We start with an 86-residue minibinder that lies with its first strand along a strand of its target, a DUF503 domain-containing protein from Gammaproteobacteria. Nothing here has been tested at the bench: the structures and all effects on binding are computed.

The target sequence: MHIAILTLMFSLPGCGSLKEKRQCMGGLHARFGNTPSVAVCESGGRDRHDASEWTFVIVGLSKREVESQCSQIEEKLERTVDARVMNVEREFV

The starting binder: MKRLKIFRLKSKEELEELWEKLKKEIEKEYPDIEAELTVRPAKKYGPNAFRVQYNVEAKKPSPNFKEIARKILEEIEKEIEEFVKR

Modelled complex:
Amino acid sequence: MHIAILTLMFSLPGCGSLKEKRQCMGGLHARFGNTPSVAVCESGGRDRHDASEWTFVIVGLSKREVESQCSQIEEKLERTVDARVMNVEREFV
Amino acid sequence: MKRLKIFRLKSKEELEELWEKLKKEIEKEYPDIEAELTVRPAKKYGPNAFRVQYNVEAKKPSPNFKEIARKILEEIEKEIEEFVKR
């Protein structure tokens, strides 16, 4: 069993409220609700409208699978989330 | 154990020079540990952005490897963060 911890740090410089931030970040919980190998939460910036940190925990049967899932999540979020990705961290345990 | 993080570097070469010194210090303190660092361009995060991978492996089985490896990765990361601030 292999585990990865993937953290993305977002900037939302034009966002003026927490309600607006939820709209920009909307669906992250729902997108992974039917993916039992992936857990997700907003791990930082919950009280900020201009920034957000999201952490994913990914389990898989091989190192290659877990690494591939990290890349797919990063690419998908960079393409679809209405926010700028400022940093990405991966840890493989 | 491995981490990857985006850093904005003035000089990839200066980071690699820092790494040569840091690697020797780590391996002297932990002779059963092998530490590696790789730097790759990450231009989609900016012209000076690099994806830095740093990983620690045991040369032989160790009961405390995970705890030791996490400490080493955090120290490597702290050193890089201080370097970037300069």
């Amino acid at each position: 069993m292999h585990i990865a911890i993937l953290t993305l740090m977002f900037s939302l410089p034009g966002c003026g409220s927490l309600k607006e931030k939820r709209q920009c970040m909307g669906g992250l919980h729902a997108r992974f609700g039917n993916t039992p190998s992936v857990a997700v939460c907003e791990s930082g910036g919950r009280d900020r409208h201009d920034a957000s940190e999201w952490t994913f925990v990914i389990v898989g049967l091989s190192k290659r699978e877990v690494e591939s899932q990290c890349s797919q999540i990063e690419e998908k979020l960079e393409r679809t989330v209405d926010a700028r990705v400022m940093n990405v961290e991966r840890e493989f345990v | 154990m491995k981490r990857l993080k985006i850093f904005r570097l003035k000089s990839k070469e200066e980071l690699e020079e820092l790494w040569e010194k840091l690697k020797k210090e780590i391996e002297k303190e932990y002779p059963d540990i092998e530490a590696e660092l790789t730097v790759r361009p990450a231009k989609k995060y900016g012209p000076n952005a690099f994806r830095v991978q740093y990983n620690v492996e045991a040369k032989k089985p160790s009961p405390n490897f995970k705890e030791i490896a996490r400490k080493i990765l955090e120290e490597i990361e702290k050193e890089i963060e201080e370097f970037v601030k300069r």

The backbones of binder Lys2, Leu4 and Ile6 hydrogen-bond to those of target Phe92, Arg90 and Val88. From a binder loop, Tyr45 rests against target Val85 and Val88 and hydrogen-bonds to Glu78. Binder Lys2, Arg51 and Lys44 form salt bridges with Glu67, Glu74 and Glu78, respectively, on the target's helical surface. We compare each mutant with the best design so far, which we call the reference.

## Mutant 1: Lys2Gly

Lys2Gly comes out far ahead in the prediction and becomes the reference. On the binder's first strand, the lysine pairs with target Glu67 and leans on Phe92, but also sits near the positive charge of target Lys63. Glycine keeps only the backbone hydrogen bond to Phe92. Elsewhere, binder Glu57 now pairs with target Lys63 and binder Tyr45 extends over target Met86 and Asn87, while binder Arg3 loses its salt bridge and Ile6 its backbone bond to target Val88. Removing the side chain may relieve repulsion and let the binder settle differently.

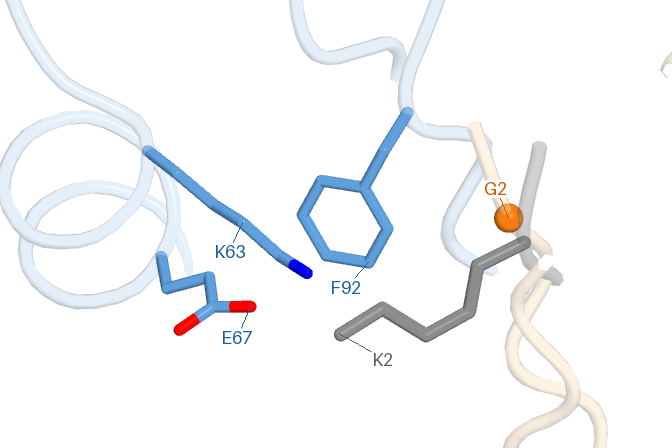
Lys2Gly, with the old side chain in gray, the new residue in orange, and target Lys63, Glu67 and Phe92 in blue. Throughout, dashed lines are the polar contacts of just the one model drawn; the text follows the consensus of the predictions, so the two can differ.

## Mutant 2: Arg3Ala + Tyr45Phe

Arg3Ala + Tyr45Phe is predicted to bind about as well as the reference, which stays. Binder position 3 only grazes the target with either side chain. In the loop, phenylalanine loses the hydrogen bond to target Glu78 but keeps the ring's contacts from Val85 through Val88. That suggests the ring matters more than its hydroxyl.

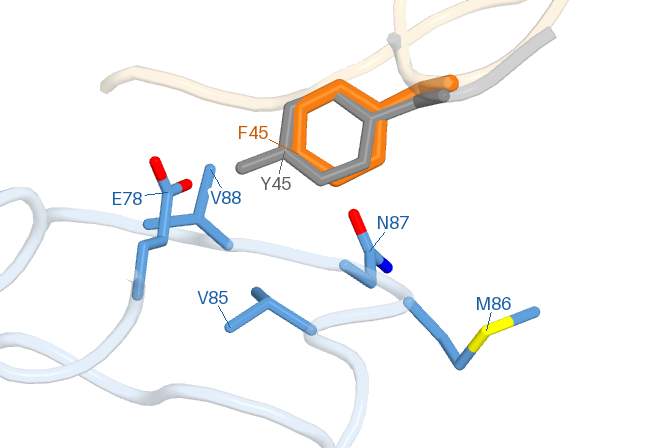
Tyr45Phe beside target Glu78 and Val85 through Val88.

## Mutant 3: Gly2Lys + Tyr45Leu

With Gly2Lys + Tyr45Leu, the design falls far behind in the prediction. The binder cannot be placed reliably, so we have no new contacts to read. Restoring the lysine reverses the earlier gain, and losing the loop's aromatic ring may add to the cost.

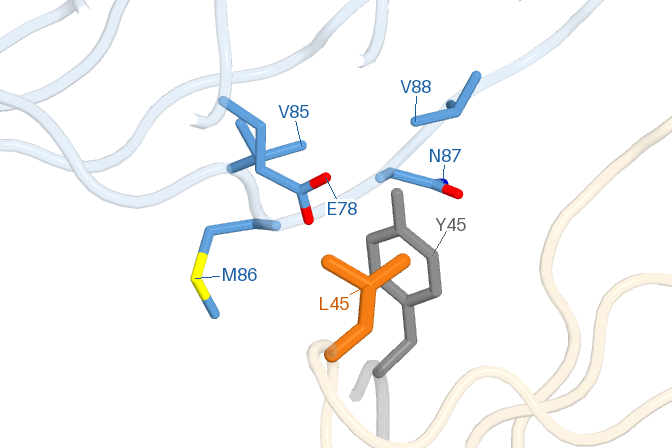
Tyr45Leu with target Glu78 and Val85 through Val88.

## Mutant 4: Lys5Asn + Ile6His

Lys5Asn + Ile6His is predicted to bind far worse. In the reference, binder Lys5 lies against target Glu89, and binder Ile6 against target Asn87 and Val88. The mutant's placement is uncertain, but both replacements favor strands less than the residues they displace, which could unsettle the pairing.

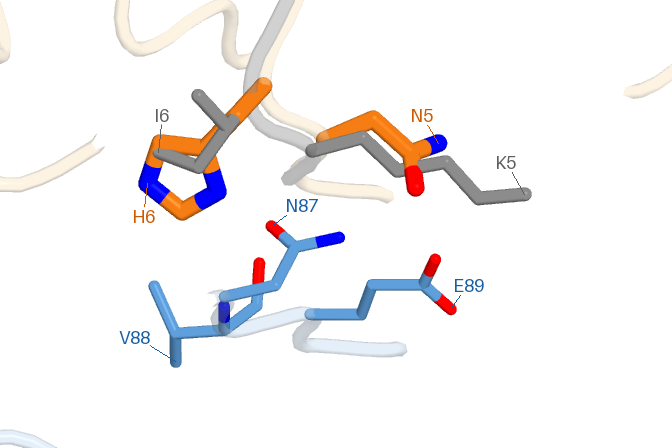
Lys5Asn + Ile6His laid onto the reference's pose, near target Asn87, Val88 and Glu89.

## Mutant 5: Gly2Arg + Leu4Gln

Gly2Arg + Leu4Gln comes out behind in the prediction. Binder Gln4 meets target Arg90 much as leucine does. Binder Arg2 behaves like the original lysine, pairing with target Glu67 and touching Phe92, while binder Glu57 loses target Lys63 and binder Tyr45 withdraws from target Met86 and Asn87. A new salt bridge, it seems, can come at a price elsewhere.

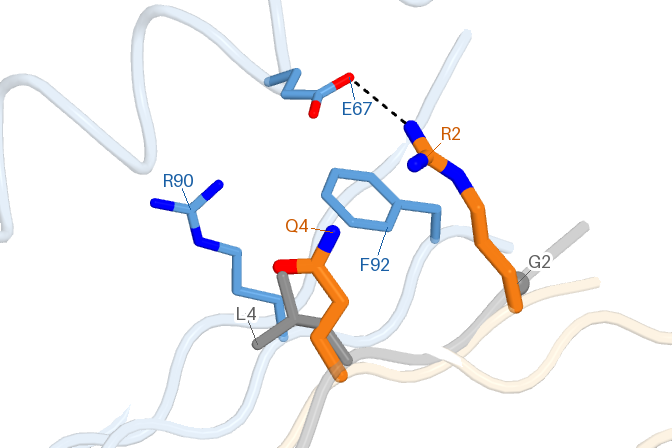
Gly2Arg + Leu4Gln with target Glu67, Arg90 and Phe92.

## Mutant 6: Lys44Glu + Tyr45Glu

The prediction puts Lys44Glu + Tyr45Glu far behind, and gives no trustworthy arrangement of the complex. Both original loop residues bond to target Glu78. Two carboxylates would probably repel it, and neither could replace a ring against the target's valines.

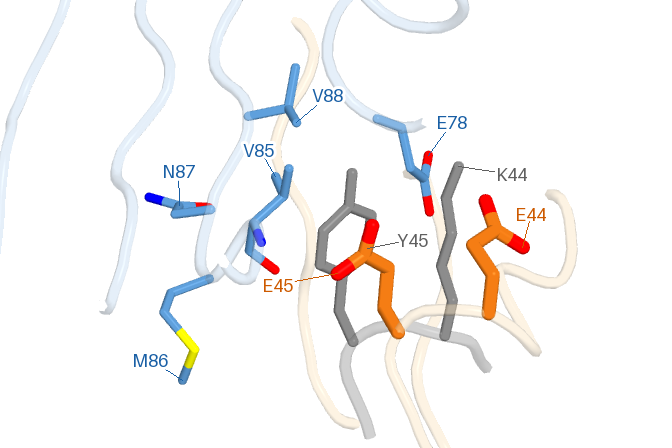
Lys44Glu + Tyr45Glu with target Glu78 and Val85 through Val88.

## Mutant 7: Ile6Trp + Lys44Gln

Ile6Trp + Lys44Gln is predicted to bind much worse. The tryptophan hydrogen-bonds to target Asn87 and the backbone of Met86, yet target Val88 loses its packing with both binder position 6 and Tyr45. The glutamine, meanwhile, gives up the salt bridge to target Glu78. Either loss could outweigh the new hydrogen bonds.

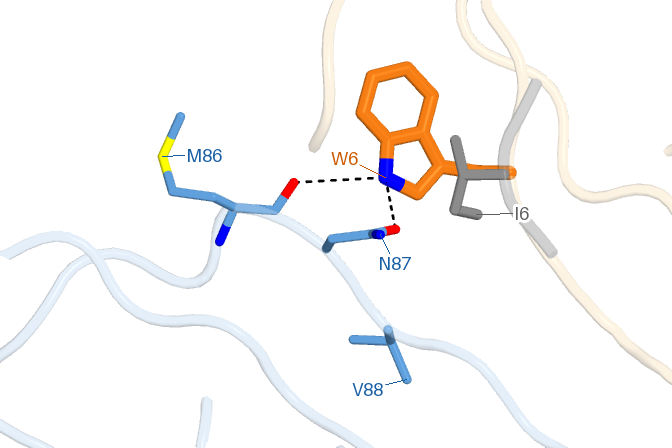
Ile6Trp beside target Met86, Asn87 and Val88.

## Mutant 8: Leu4Gln + Ile6Glu

For Leu4Gln + Ile6Glu, predicted binding is worse. Binder Gln4 again preserves the contacts with target Arg90, so suspicion falls on Glu6, which abandons the packing against target Asn87 and Val88 and brings a negative charge near target Glu74. Binder Tyr45 also loses some packing, and binder Glu57 its salt bridge.

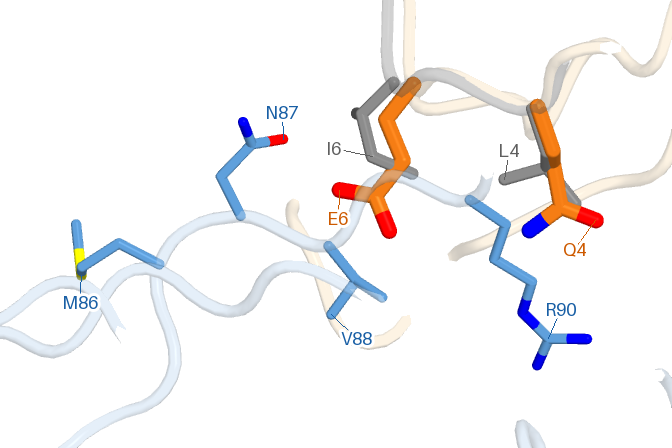
Leu4Gln + Ile6Glu with target Met86, Asn87, Val88 and Arg90.

## Mutant 9: Leu4Met + Lys66Arg

Leu4Met + Lys66Arg is predicted to bind better, and both substitutions join Gly2 in the reference. The flexible methionine keeps leucine's contacts with target Arg90 and also reaches Val88 and Glu89. Arg66, on the binder's second helix, just brushes target Val93, whereas lysine has no lasting contact. The broader packing is a plausible explanation, but we cannot divide the credit.

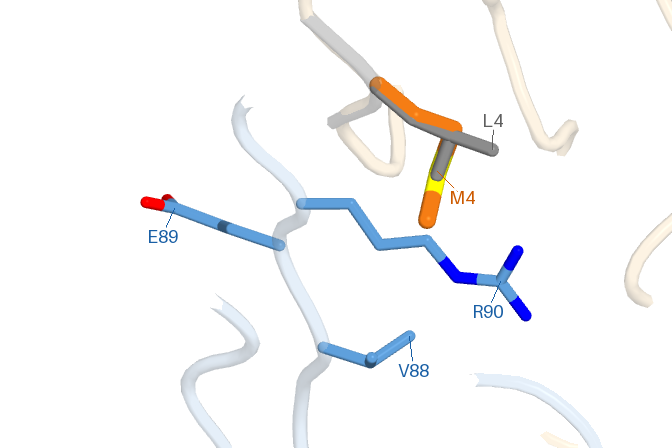
Leu4Met beside target Val88, Glu89 and Arg90.

## Mutant 10: Ile6Trp + Tyr45Leu

Ile6Trp + Tyr45Leu lands far behind the new reference in the prediction. Tryptophan again bonds to target Met86 and Asn87, while leucine retains only target Val85 among the tyrosine's partners. Binder positions 4, 6 and 45 all lose their packing against target Val88, which points to that valine as an important anchor.

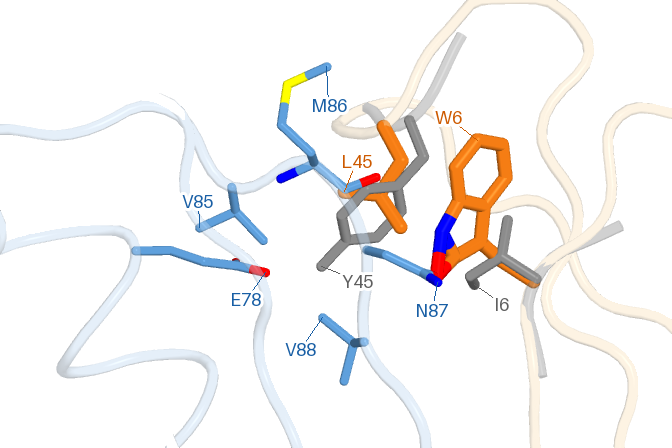
Ile6Trp + Tyr45Leu with target Glu78 and Val85 through Val88.

## Mutant 11: Arg3Glu + Arg66Lys

Arg3Glu + Arg66Lys is predicted to bind far worse. Neither binder arginine has much contact to lose, but Glu3 now sits near target Glu89, where repulsion is likely, and Lys66 gives up the faint touch on target Val93. These modest changes do not fully explain so large a drop.

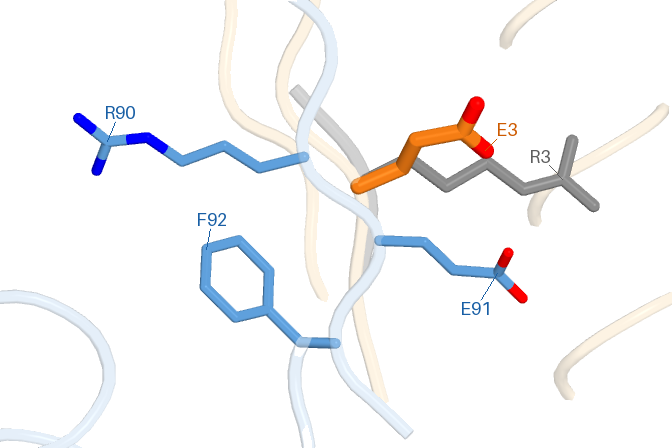
Arg3Glu beside target Arg90, Glu91 and Phe92.

## Mutant 12: Met4Glu + Phe65Trp

Met4Glu + Phe65Trp comes out ahead in the prediction, and we carry both forward into the reference. Binder Glu4 gives up methionine's wider packing, but keeps its backbone bond and packing with target Arg90 and adds a salt bridge to it. That charge may be welcome, since binder Arg51 and now Arg40 lie near the same arginine. Binder Asn55 also gains a hydrogen bond to target Lys63. Position 65, on the binder's second helix, makes no consistent target contact before or after, so any contribution from it is presumably indirect.

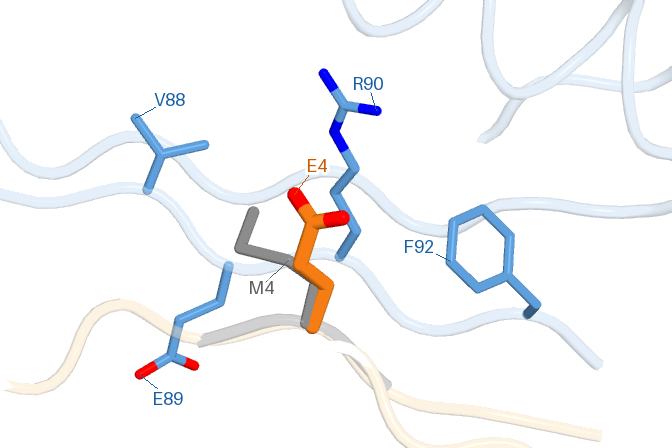
Met4Glu with target Val88, Glu89, Arg90 and Phe92.

## Mutant 13: Arg51Glu

On its own, Arg51Glu is predicted to bind worse. On the binder's third strand, the arginine pairs with target Glu74 while sitting near target Arg90. Glutamate pairs with Arg90 instead, which looks like a fair exchange. But the hydrogen bonds from binder Tyr45 to target Glu78 and from binder Gln53 to target Glu67 also disappear. A hold on the target's helical surface seems more valuable than another partner for Arg90.

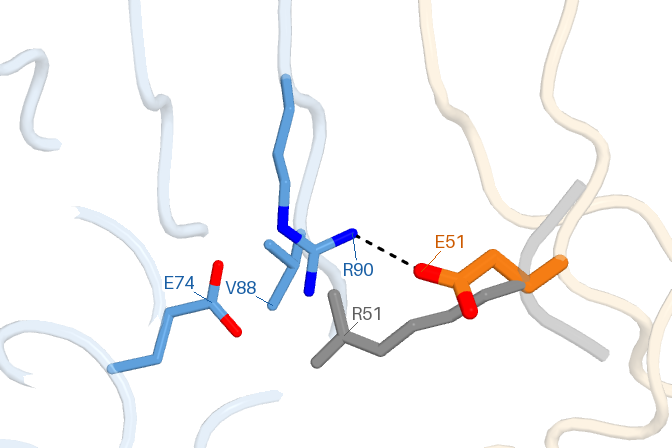
Arg51Glu with target Glu74, Val88 and Arg90.

## Mutant 14: Ile6Met + Arg51Val

In the prediction, Ile6Met + Arg51Val trails far behind. Methionine only skims the target strand, and valine loses the salt bridge to target Glu74 with nothing in its place. Neither binder position 6 nor Tyr45 now sits snugly on target Val88, so the hydrophobic and charged contacts appear to suffer together.

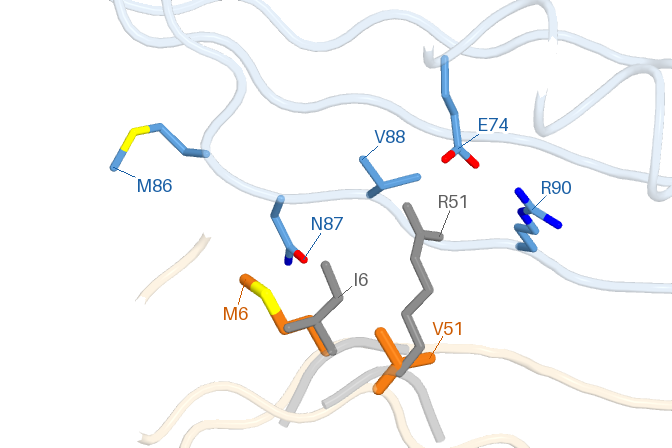
Ile6Met + Arg51Val with target Glu74, Met86, Asn87, Val88 and Arg90.

## Mutant 15: Gly2Lys + Arg66Lys

Gly2Lys + Arg66Lys is predicted to bind much worse. Binder Lys2 regains its salt bridge to target Glu67 and its contact with Phe92, while binder Gln53 loses those very partners, suggesting competition for one site. Binder Lys66 no longer reaches target Val93, which may also contribute.

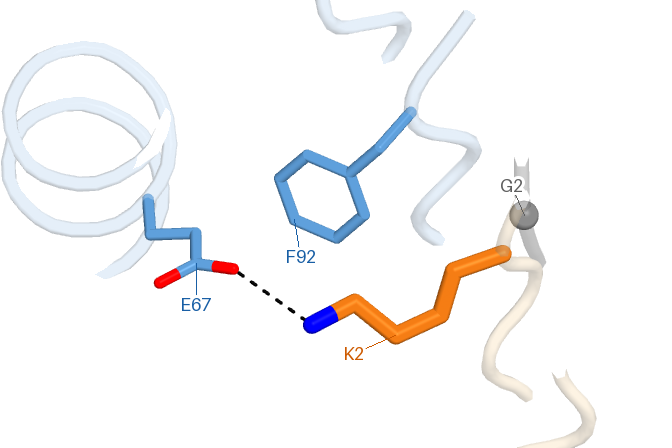
Gly2Lys beside target Glu67 and Phe92.

## Mutant 16: Lys44Ile + Gln53Tyr

Lys44Ile + Gln53Tyr comes out far behind in the prediction. Binder Tyr53 stays against target Phe92 but exchanges Glu67 for Lys63. Isoleucine cannot form the loop's salt bridge to target Glu78, and binder Tyr45 shifts its hydrogen bond from Glu78 to target Glu74. Letting go of Glu67 and Glu78 may cost more than the new contacts return.

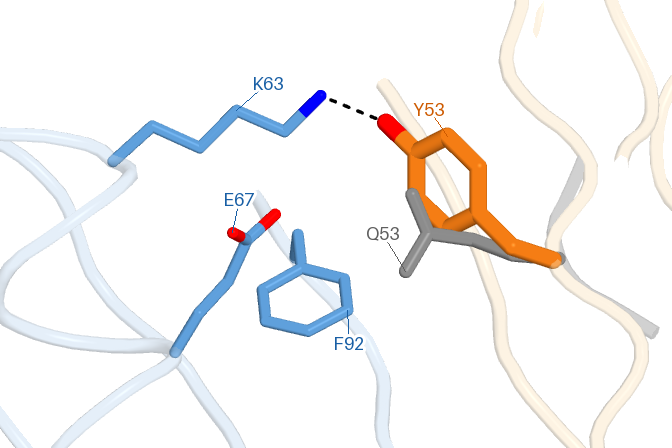
Gln53Tyr with target Lys63, Glu67 and Phe92.

## Mutant 17: Arg3Glu + Tyr45His

With Arg3Glu + Tyr45His, the design is predicted to bind worse. Binder position 3 remains at the fringe of the interface. Histidine, smaller and more polar than tyrosine, makes only glancing contact with target Glu78, Val85, Met86 and Val88. Apparently not every aromatic ring will serve, though the glutamate may share the blame.

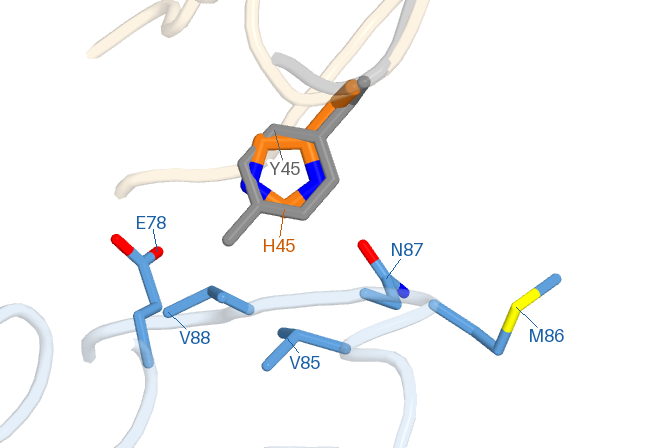
Tyr45His beside target Glu78 and Val85 through Val88.

## Mutant 18: Gly2Lys + Gln53Tyr

The prediction leaves Gly2Lys + Gln53Tyr far behind. Binder Lys2 lies against target Phe92 without forming a salt bridge, and Tyr53 keeps neither of glutamine's contacts with target Glu67 and Phe92. Binder Asn55 also loses target Lys63. Two larger side chains may simply crowd this end of the interface.

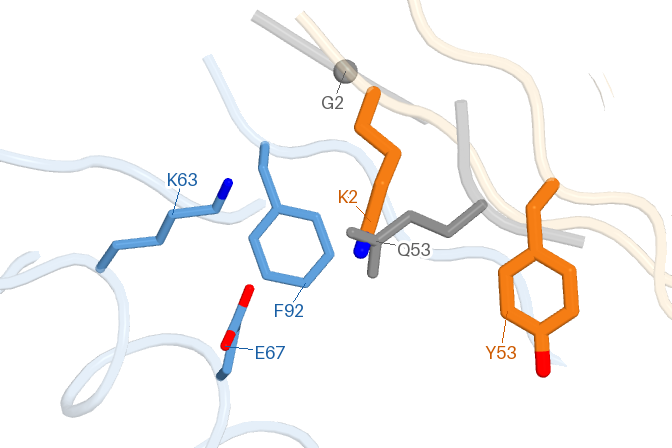
Gly2Lys + Gln53Tyr with target Lys63, Glu67 and Phe92.

## What the predictions favor

The best design overall is mutant 12, which differs from the start by Lys2Gly + Leu4Glu + Phe65Trp + Lys66Arg. It is predicted to bind far better than the start, and its interface is modelled with confidence.

Its sequence: MGREKIFRLKSKEELEELWEKLKKEIEKEYPDIEAELTVRPAKKYGPNAFRVQYNVEAKKPSPNWREIARKILEEIEKEIEEFVKR

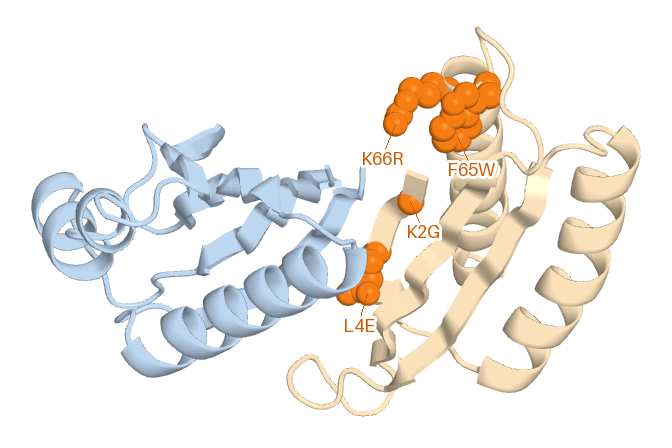
The whole final complex, with the target in pale blue, the binder in pale orange, and side chains that differ from the start as orange spheres.

So what does this target want? The predictions favor a binder strand that pairs with the target's backbone at Arg90 and Phe92. They prefer glycine at binder position 2, the one gain we can assign to a single substitution. Glutamate at position 4 complements target Arg90, although its gain comes together with Trp65, just as that of Arg66 comes with Met4.

They also favor covering target Val88, with isoleucine at binder position 6 and tyrosine or phenylalanine at 45. Around that patch, binder Lys44 and Arg51 supply positive charges for target Glu78 and Glu74, while the amides of binder Gln53 and Asn55 hydrogen-bond to target Glu67 and Lys63.

The predictions argue against long, positive side chains at binder position 2 and against reversing the charge at 51. With less certainty, since the substitutions come in pairs, they disfavor acidic residues at 3, 44 or 45, leucine or histidine at 45, tyrosine at 53, a return to lysine at 66, and every replacement tried for Ile6. Above all, they favor keeping Val88 covered and the target's helical glutamates engaged over adding a new bond at their expense.